Interviewer: What surface does the binder cover on Csm2, this CRISPR system Cms protein from Clostridia?

Designer: A helical face where small nonpolar and aromatic side chains lie among charged and polar ones. Every structure and binding outcome we discuss comes from computation, not from measurement.

Interviewer: The target sequence is: MKTEDYVGKAERLMEYLSEVITTSKIRDLLSQVNELYNDIILESGETLDKKYVEAIRHLKVRMIYDAGRDRQDRLTRDERRNPKLRDGKLRYFFNETGLLDMVNDIGNSRQKFLEYCRYFEALVAYHKFYGGK

The starting binder is: LSERKKRKFRKFFADLQALVVEVEADVARKRAAAPGGERRPLRPFMTNQQQGDLRAYRVGLEFYIEQAGSATPAQADTLRRVNRLLA

Predicted starting complex, target first:
């Protein structure tokens, strides 16, 4: 039920985004999220300790850094003329999926972090499903 | 489920089956080498990437089964093995 809301969105997005991000990059990002997930699922309260809020913030900083390094990487001549890709494929991917902005919505909520993880997992699933390279 | 989605799923599922075999072997090796390993859960013996990949594949497999209305025996077996690894 909750999974279907995120999974359906992820499927629709990845139909056109699968070529925008590499398998290596999206799996690397999910791995970092999973590391934090493993620590957070051991906590019993619904309000995350400040150390986890800070770790989630660091995840966002990492995503921003990665997008900055990706600006012109692998753009063809035609792609460089596309206004949606002006800031790079990874930034476009984050803009379309909402992955970067949604980090702010987590705040100190354990439940919202777990929902973020499930959405990210769905994106990775459909990246593989639709033939991401 | 369109024929296009069924074709894409065949590769997706084959890749998942291969990953499960690989991870099961890796976990078994690591548990055998660890003190008290056979009494410990399996998940800590996987890398963060392996866990993330399996969780992602599980989402895709579960949704495909839901859309198809039922799981084949191979799909059900694979899902059980993934759930055991991630338990």
């Amino acid at each position: 039920m909750k999974t279907e809301d995120y999974v359906g969105k992820a499927e629709r997005l990845m139909e056109y985004l699968s070529e925008v991000i590499t398998t290596s990059k999206i799996r690397d990002l999910l791995s970092q999220v999973n590391e934090l997930y493993n620590d957070i699922i051991l906590e019993s309260g619904e309000t995350l300790d400040k150390k986890y809020v800070e770790a989630i913030r660091h995840l966002k900083v990492r995503m921003i850094y990665d997008a900055g390094r990706d600006r012109q990487d692998r753009l063809t001549r035609d792609e460089r003329r596309n206004p949606k890709l002006r800031d790079g494929k990874l930034r476009y991917f984050f803009n379309e999926t909402g992955l970067l902005d949604m980090v702010n919505d987590i705040g100190n909520s354990r439940q919202k972090f777990l929902e973020y993880c499930r959405y990210f997992e769905a994106l990775v699933a459909y990246h593989k499903f639709y033939g991401g390279k | 489920l369109s024929e296009r989605k069924k074709r894409k799923f065949r590769k997706f599922f084959a890749d998942l089956q291969a990953l499960v075999v690989e991870v099961e072997a890796d976990v078994a090796r690591k548990r055998a080498a660890a003190p008290g390993g056979e009494r410990r859960p399996l998940r800590p013996f996987m890398t963060n990437q392996q866990q993330g990949d399996l969780r992602a594949y599980r989402v895709g497999l579960e949704f495909y089964i839901e859309q198809a209305g039922s799981a084949t025996p191979a799909q059900a077996d694979t899902l059980r093995r993934v759930n055991r690894l991630l338990a």

How do they meet?

Designer: The binder's first helix lies against target Lys128, Phe129 and Tyr130. Its second runs from target Arg27, Asn34 and Asn38 past Glu121, Ala122 and Val124 to Val7. Each candidate is compared with the baseline, the best design so far.

Interviewer: What happens with binder lysine 8 to leucine and valine 59 to isoleucine?

Designer: Predicted affinity increases, and both mutations enter the baseline. Leu8 keeps lysine's contacts with target Phe129 and Tyr130, while Ile59 extends beyond Ala122 to Val7 and Glu121. Binder Arg4 also gains a salt bridge to target Glu15. Fuller nonpolar packing may help, but neither mutation can take the credit alone.

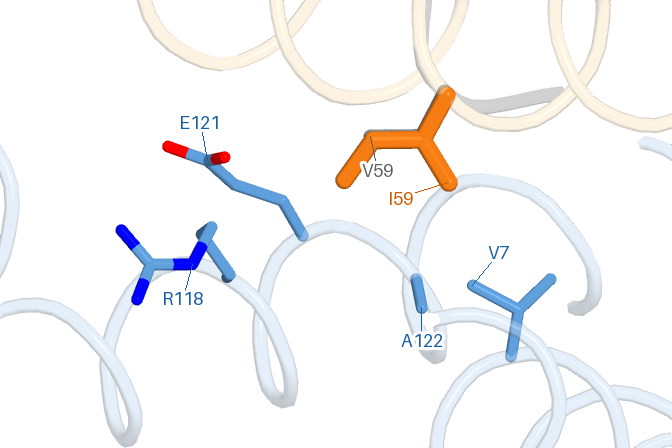
Valine 59 to isoleucine, with the old side chain gray, the new one orange, and target Val7, Arg118, Glu121 and Ala122 blue. Here and below, any dashes link polar atoms that lie close in one sampled model; the discussion ignores those that don't recur across predictions.

Interviewer: And alanine 56 to asparagine with tyrosine 57 to lysine?

Designer: That candidate underperforms badly in silico. Ala56 sits against target Glu121, Val124 and Ala125, and Tyr57 against Lys128. Lysine might repel Lys128, but the mutant has no reliable pose from which to read new contacts.

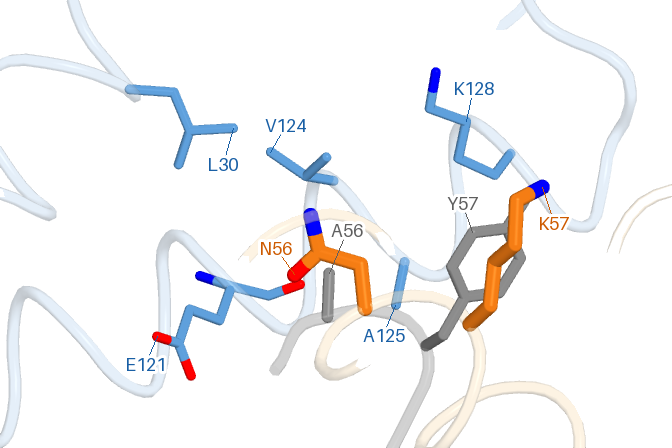
Alanine 56 to asparagine and tyrosine 57 to lysine, with target Leu30, Glu121, Val124, Ala125 and Lys128.

Interviewer: In the first helix, what about phenylalanine 9 to valine and phenylalanine 12 to alanine?

Designer: Together they are predicted to diminish binding sharply. Both positions still touch target Phe129, but position 12 loses Ala125 and Lys128, and binder Arg4 loses its contacts. The smaller side chains probably cover too little of this patch.

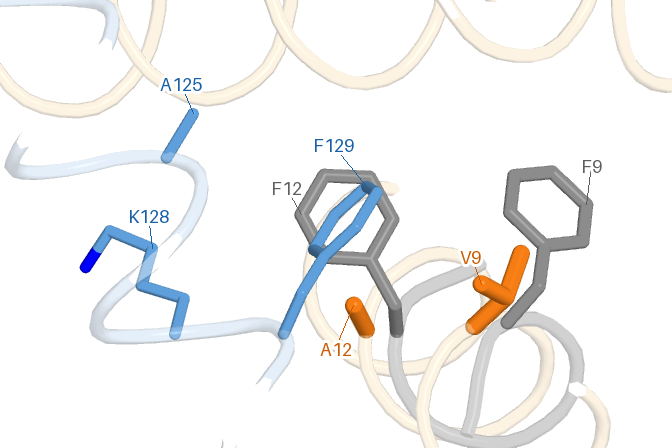
Phenylalanine 9 to valine and phenylalanine 12 to alanine, with target Ala125, Lys128 and Phe129.

Interviewer: How about arginine 4 to glycine with lysine 5 to threonine?

Designer: The pair is predicted to be deleterious. Arg4 pairs with target Glu15 and leans on Tyr130, and Lys5 pairs with Glu11. Glycine holds no lasting contact and threonine only grazes Phe129, suggesting that this acidic edge favors long, positive side chains.

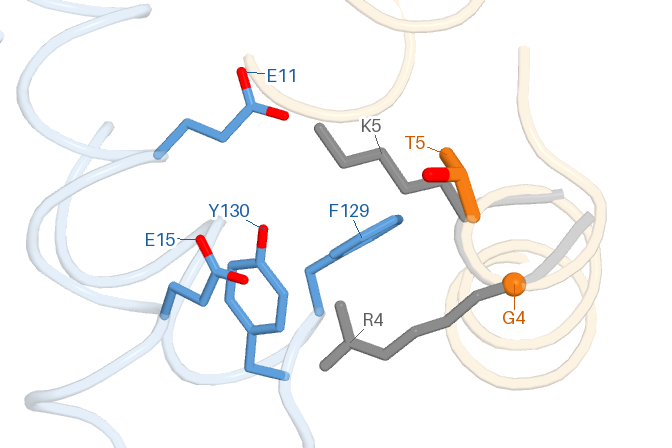
Arginine 4 to glycine and lysine 5 to threonine, with target Glu11, Glu15, Phe129 and Tyr130.

Interviewer: What does isoleucine 59 to phenylalanine do?

Designer: Predicted affinity decreases steeply. The ring keeps target Val7 and Ala122 and adds Tyr6 and Ala125, but loses Glu121. Elsewhere, binder Asn48 loses its hydrogen bond to target Asn38, and Ala56 leaves Ala125. I infer that the ring is too bulky and shifts the helix.

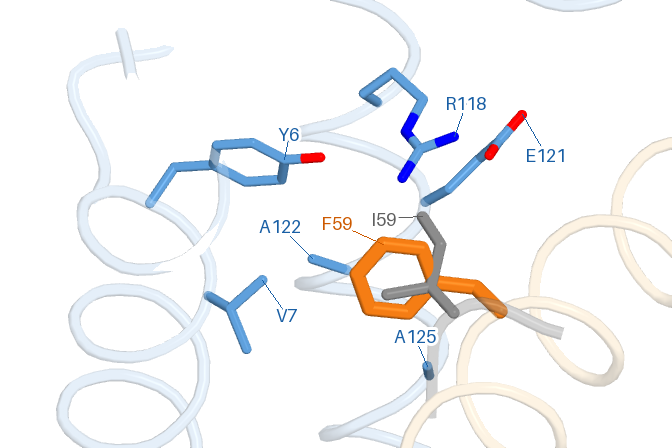
Isoleucine 59 to phenylalanine, with target Tyr6, Val7, Arg118, Glu121, Ala122 and Ala125.

Interviewer: And leucine 8 to glutamate?

Designer: It is predicted to destabilize the complex. Leucine touches target Phe129 and Tyr130, whereas glutamate keeps only Phe129, and binder Arg4 loses its bridge to target Glu15. A carboxylate probably suits these rings and the acidic edge poorly.

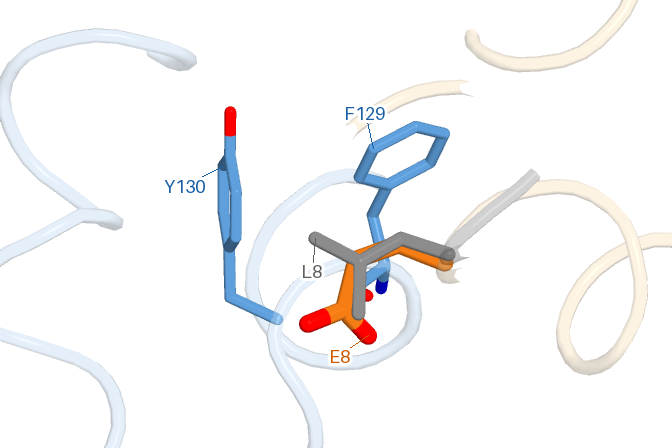
Leucine 8 to glutamate, with target Phe129 and Tyr130.

Interviewer: In the second helix, what of glutamine 51 to methionine and aspartate 53 to glutamine?

Designer: This candidate underperforms in silico. Position 51 trades its hydrogen bond to target Asn38 for simple packing, and position 53 gives up its salt bridge to Arg27. Binder Gln49 also loses its hydrogen bond to Arg27. Any of these polar losses could contribute.

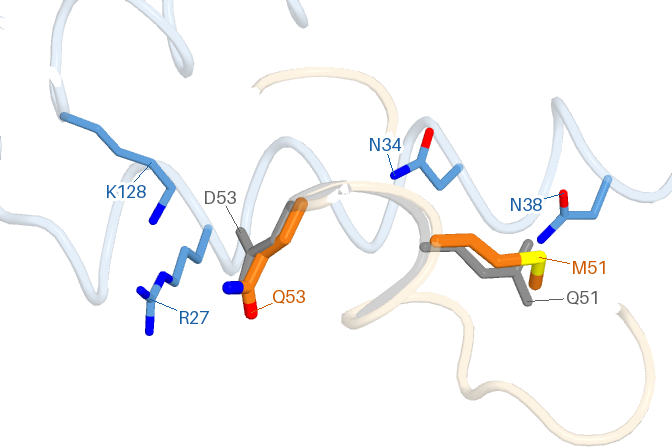
Glutamine 51 to methionine and aspartate 53 to glutamine, with target Arg27, Asn34, Asn38 and Lys128.

Interviewer: How does alanine 56 to leucine fare?

Designer: It is predicted to be strongly deleterious. Leucine touches the same target residues as alanine, Glu121, Val124 and Ala125, while binder Gln49 loses hold of target Arg27. Its branched shape may fit awkwardly, though the contacts don't explain so large an effect.

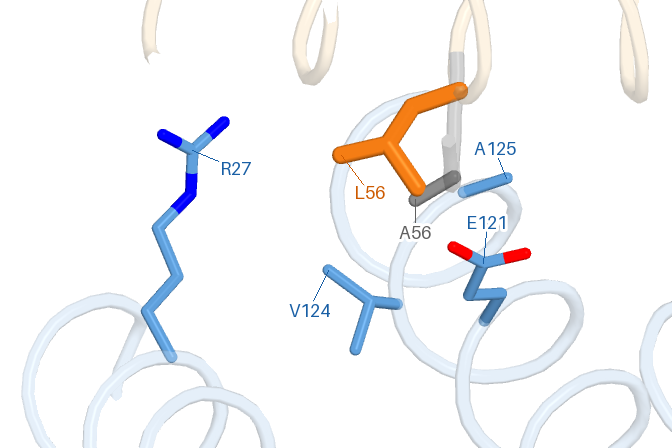
Alanine 56 to leucine, with target Arg27, Glu121, Val124 and Ala125.

Interviewer: And arginine 55 to glutamine?

Designer: Predicted affinity decreases greatly. Arg55 hydrogen-bonds to target Asn34, lies against Tyr37 and forms a salt bridge with Glu121. Glutamine hydrogen-bonds to Asn34 and Glu121 but loses Tyr37 and the charge pairing. Hydrogen bonds alone apparently cannot replace arginine's reach and charge.

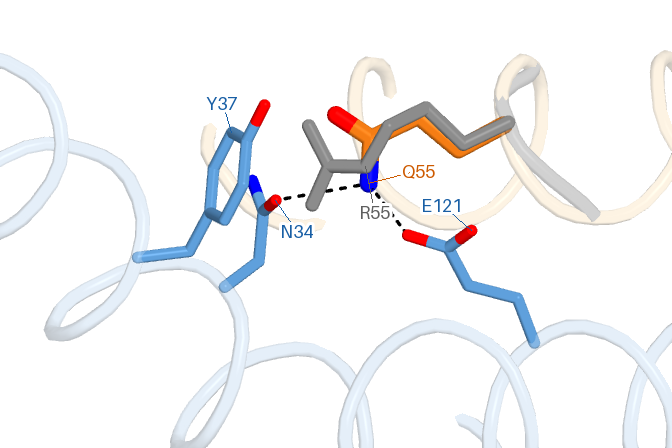
Arginine 55 to glutamine, with target Asn34, Tyr37 and Glu121.

Interviewer: What about phenylalanine 63 to histidine?

Designer: It is predicted to boost binding and joins the baseline. Histidine retains phenylalanine's contact with target Val7 and adds a hydrogen bond to Glu11. A ring that can both pack and hydrogen-bond seems to suit this border between nonpolar and polar surface.

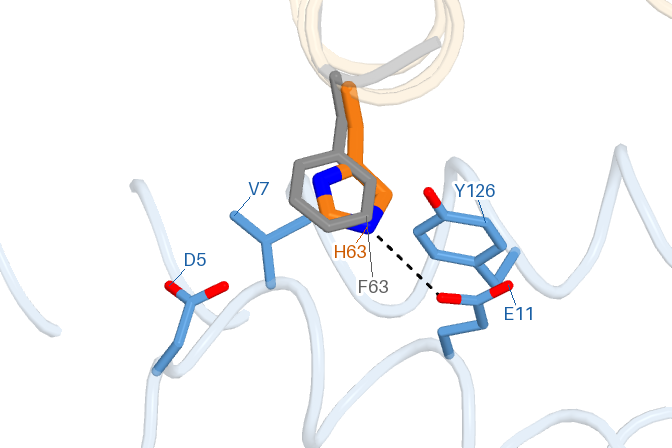
Phenylalanine 63 to histidine, with target Asp5, Val7, Glu11 and Tyr126.

Interviewer: And leucine 16 to phenylalanine?

Designer: That is predicted to be neutral, so Leu16 stays. Neither side chain at this first-helix position keeps in contact with the target, which probably explains it.

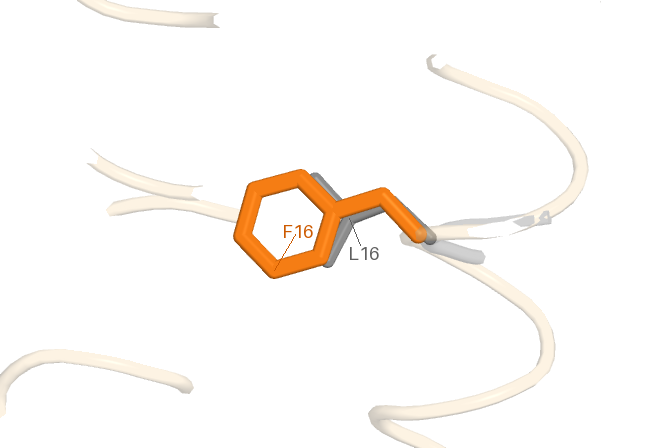
Leucine 16 to phenylalanine, with no target residue near enough to draw.

Interviewer: What comes of glutamine 49 to arginine with alanine 56 to glutamine?

Designer: The candidate outperforms the baseline in silico, and both mutations carry forward. Arg49 abandons glutamine's contacts with target Arg27, while Gln56 keeps alanine's partners and adds Lys128. Binder Arg55 gains a hydrogen bond to target Asn38, and His63 one to Tyr126, although binder Arg43, Asn48 and Gln51 each lose one. Position 56 evidently has room for more than alanine. Glutamine's slim, polar-tipped chain may fit where leucine does not, but its effect isn't isolated.

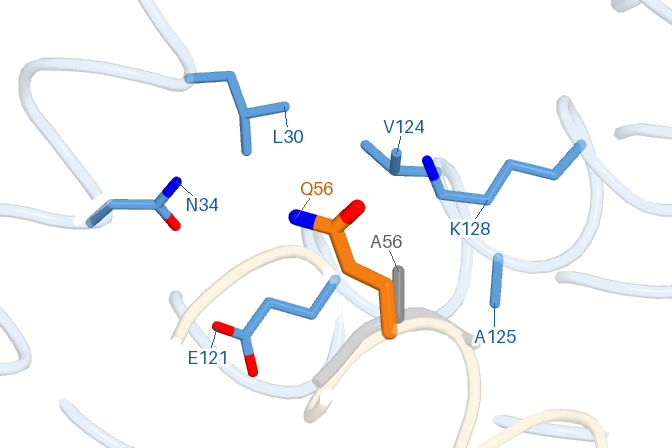
Alanine 56 to glutamine, with target Leu30, Asn34, Glu121, Val124, Ala125 and Lys128.

Interviewer: And tyrosine 57 to lysine with isoleucine 59 to asparagine?

Designer: They are predicted to destabilize the complex severely, and no dependable pose emerges. Tyr57 rests on target Lys128, and Ile59 on Val7, Glu121, Ala122 and Ala125, a largely nonpolar site where asparagine may be ill suited. Both candidates carrying Lys57 lose their pose, which makes it suspect, but it never appears alone.

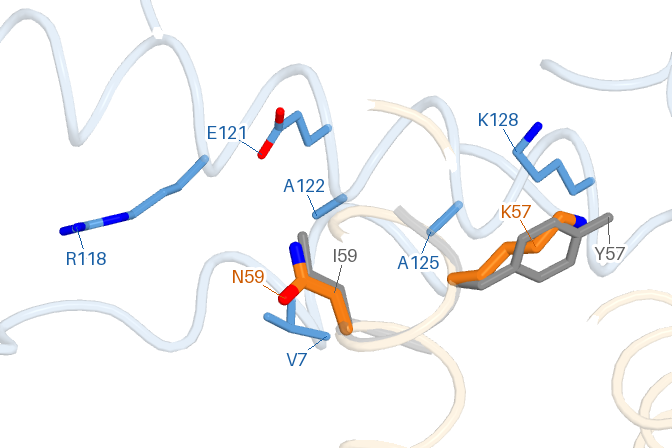
Tyrosine 57 to lysine and isoleucine 59 to asparagine, laid onto the earlier design's pose, with target Val7, Arg118, Glu121, Ala122, Ala125 and Lys128.

Interviewer: What about phenylalanine 12 to isoleucine and glutamine 67 to asparagine?

Designer: Predicted affinity decreases by a wide margin. Ile12 keeps target Phe129 but loses Lys128, and the shorter Asn67 no longer hydrogen-bonds to Glu11. Binder Arg4 loses its salt bridge too. Both mutations plausibly sacrifice reach, and their effects can't be separated.

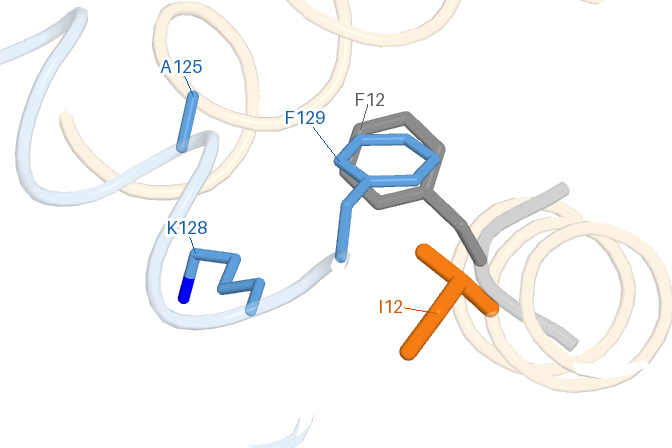
Phenylalanine 12 to isoleucine, with target Ala125, Lys128 and Phe129.

Interviewer: And glutamine 56 to phenylalanine with glycine 60 to tryptophan?

Designer: This pair is predicted to diminish binding. Phe56 exchanges target Glu121 and Lys128 for Arg27 and Leu30. Trp60 presses on Tyr126 and Phe129, where glycine only skims Ala125 and Tyr126. Binder Phe9 loses target Phe129, and the first helix's salt bridges rearrange, so the added bulk may displace existing contacts.

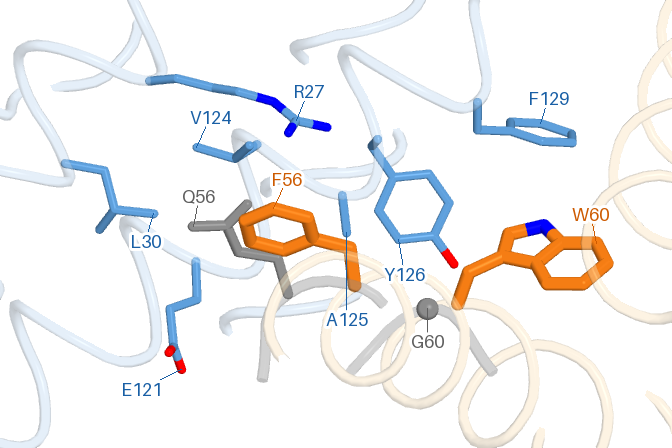
Glutamine 56 to phenylalanine and glycine 60 to tryptophan, with target Arg27, Leu30, Glu121, Val124, Ala125, Tyr126 and Phe129.

Interviewer: What does glycine 52 to tyrosine do?

Designer: It underperforms heavily in silico. Glycine hardly meets target Asn34, and tyrosine lies against it, but binder Arg55 loses its hydrogen bond to target Asn38, and His63 switches from Tyr126 to Glu11. The ring probably crowds a spot where the helix needs to sit close.

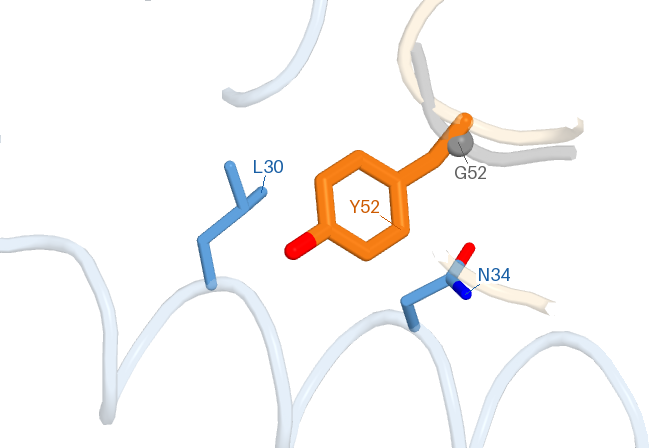
Glycine 52 to tyrosine, with target Leu30 and Asn34.

Interviewer: And glutamine 51 to leucine?

Designer: Predicted affinity is essentially unchanged, so Gln51 stays. In this baseline, glutamine rests on target Asn38 without a hydrogen bond, and leucine can apparently do the same job.

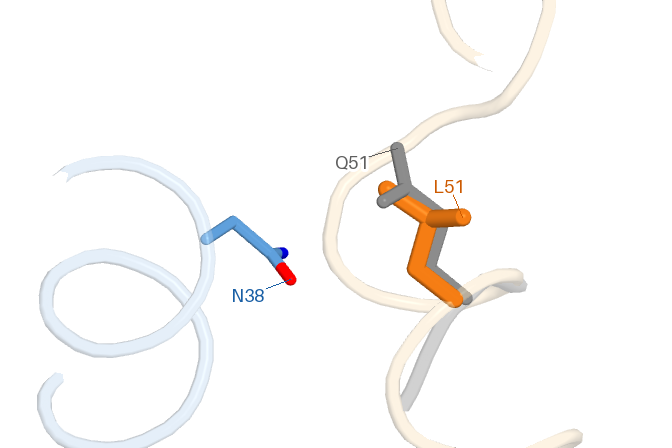
Glutamine 51 to leucine, with target Asn38.

Interviewer: Which design comes out best overall?

Designer: The one carrying Leu8, Arg49, Gln56, Ile59 and His63. It far outperforms the start in silico, with a confidently predicted interface. Its sequence is: LSERKKRLFRKFFADLQALVVEVEADVARKRAAAPGGERRPLRPFMTNRQQGDLRQYRIGLEHYIEQAGSATPAQADTLRRVNRLLA

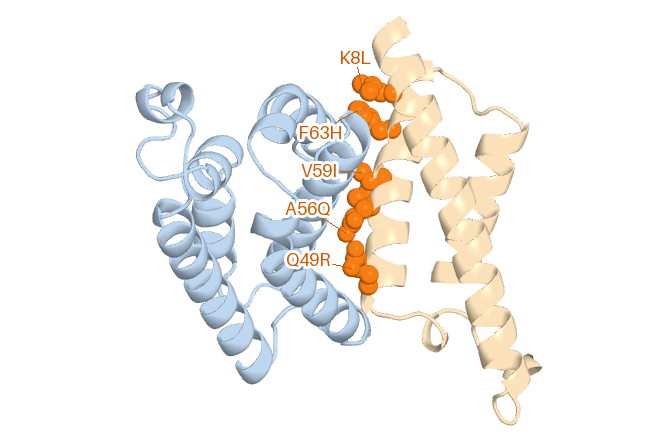
The final complex, with the target pale blue, the binder pale orange, and side chains that differ from the start as orange spheres.

Interviewer: So what does this target want from a binder?

Designer: On the first helix, the predictions favor positive side chains at 4 and 5 facing target Glu15 and Glu11, leucine at 8 against Phe129 and Tyr130, and phenylalanines at 9 and 12 around Phe129.

On the second, they favor Arg55 for target Tyr37 and Glu121, a medium-sized nonpolar residue at 59 against Val7 and Ala122, and His63 to combine packing with a hydrogen bond. With support only from paired mutations, they also favor binder Asp53, Gln56 and Tyr57 near target Lys128, and Gln67 reaching Glu11. Position 16 tolerates phenylalanine, and 51 leucine.

They argue against glutamate at 8, a neutral replacement for Arg55, leucine at 56, and large rings at 52 or 59. Less certainly, they disfavor shrinking Phe12, lysine at 57, and rings at 56 and 60 together. Extra bulk is best avoided wherever it costs contacts the binder already makes.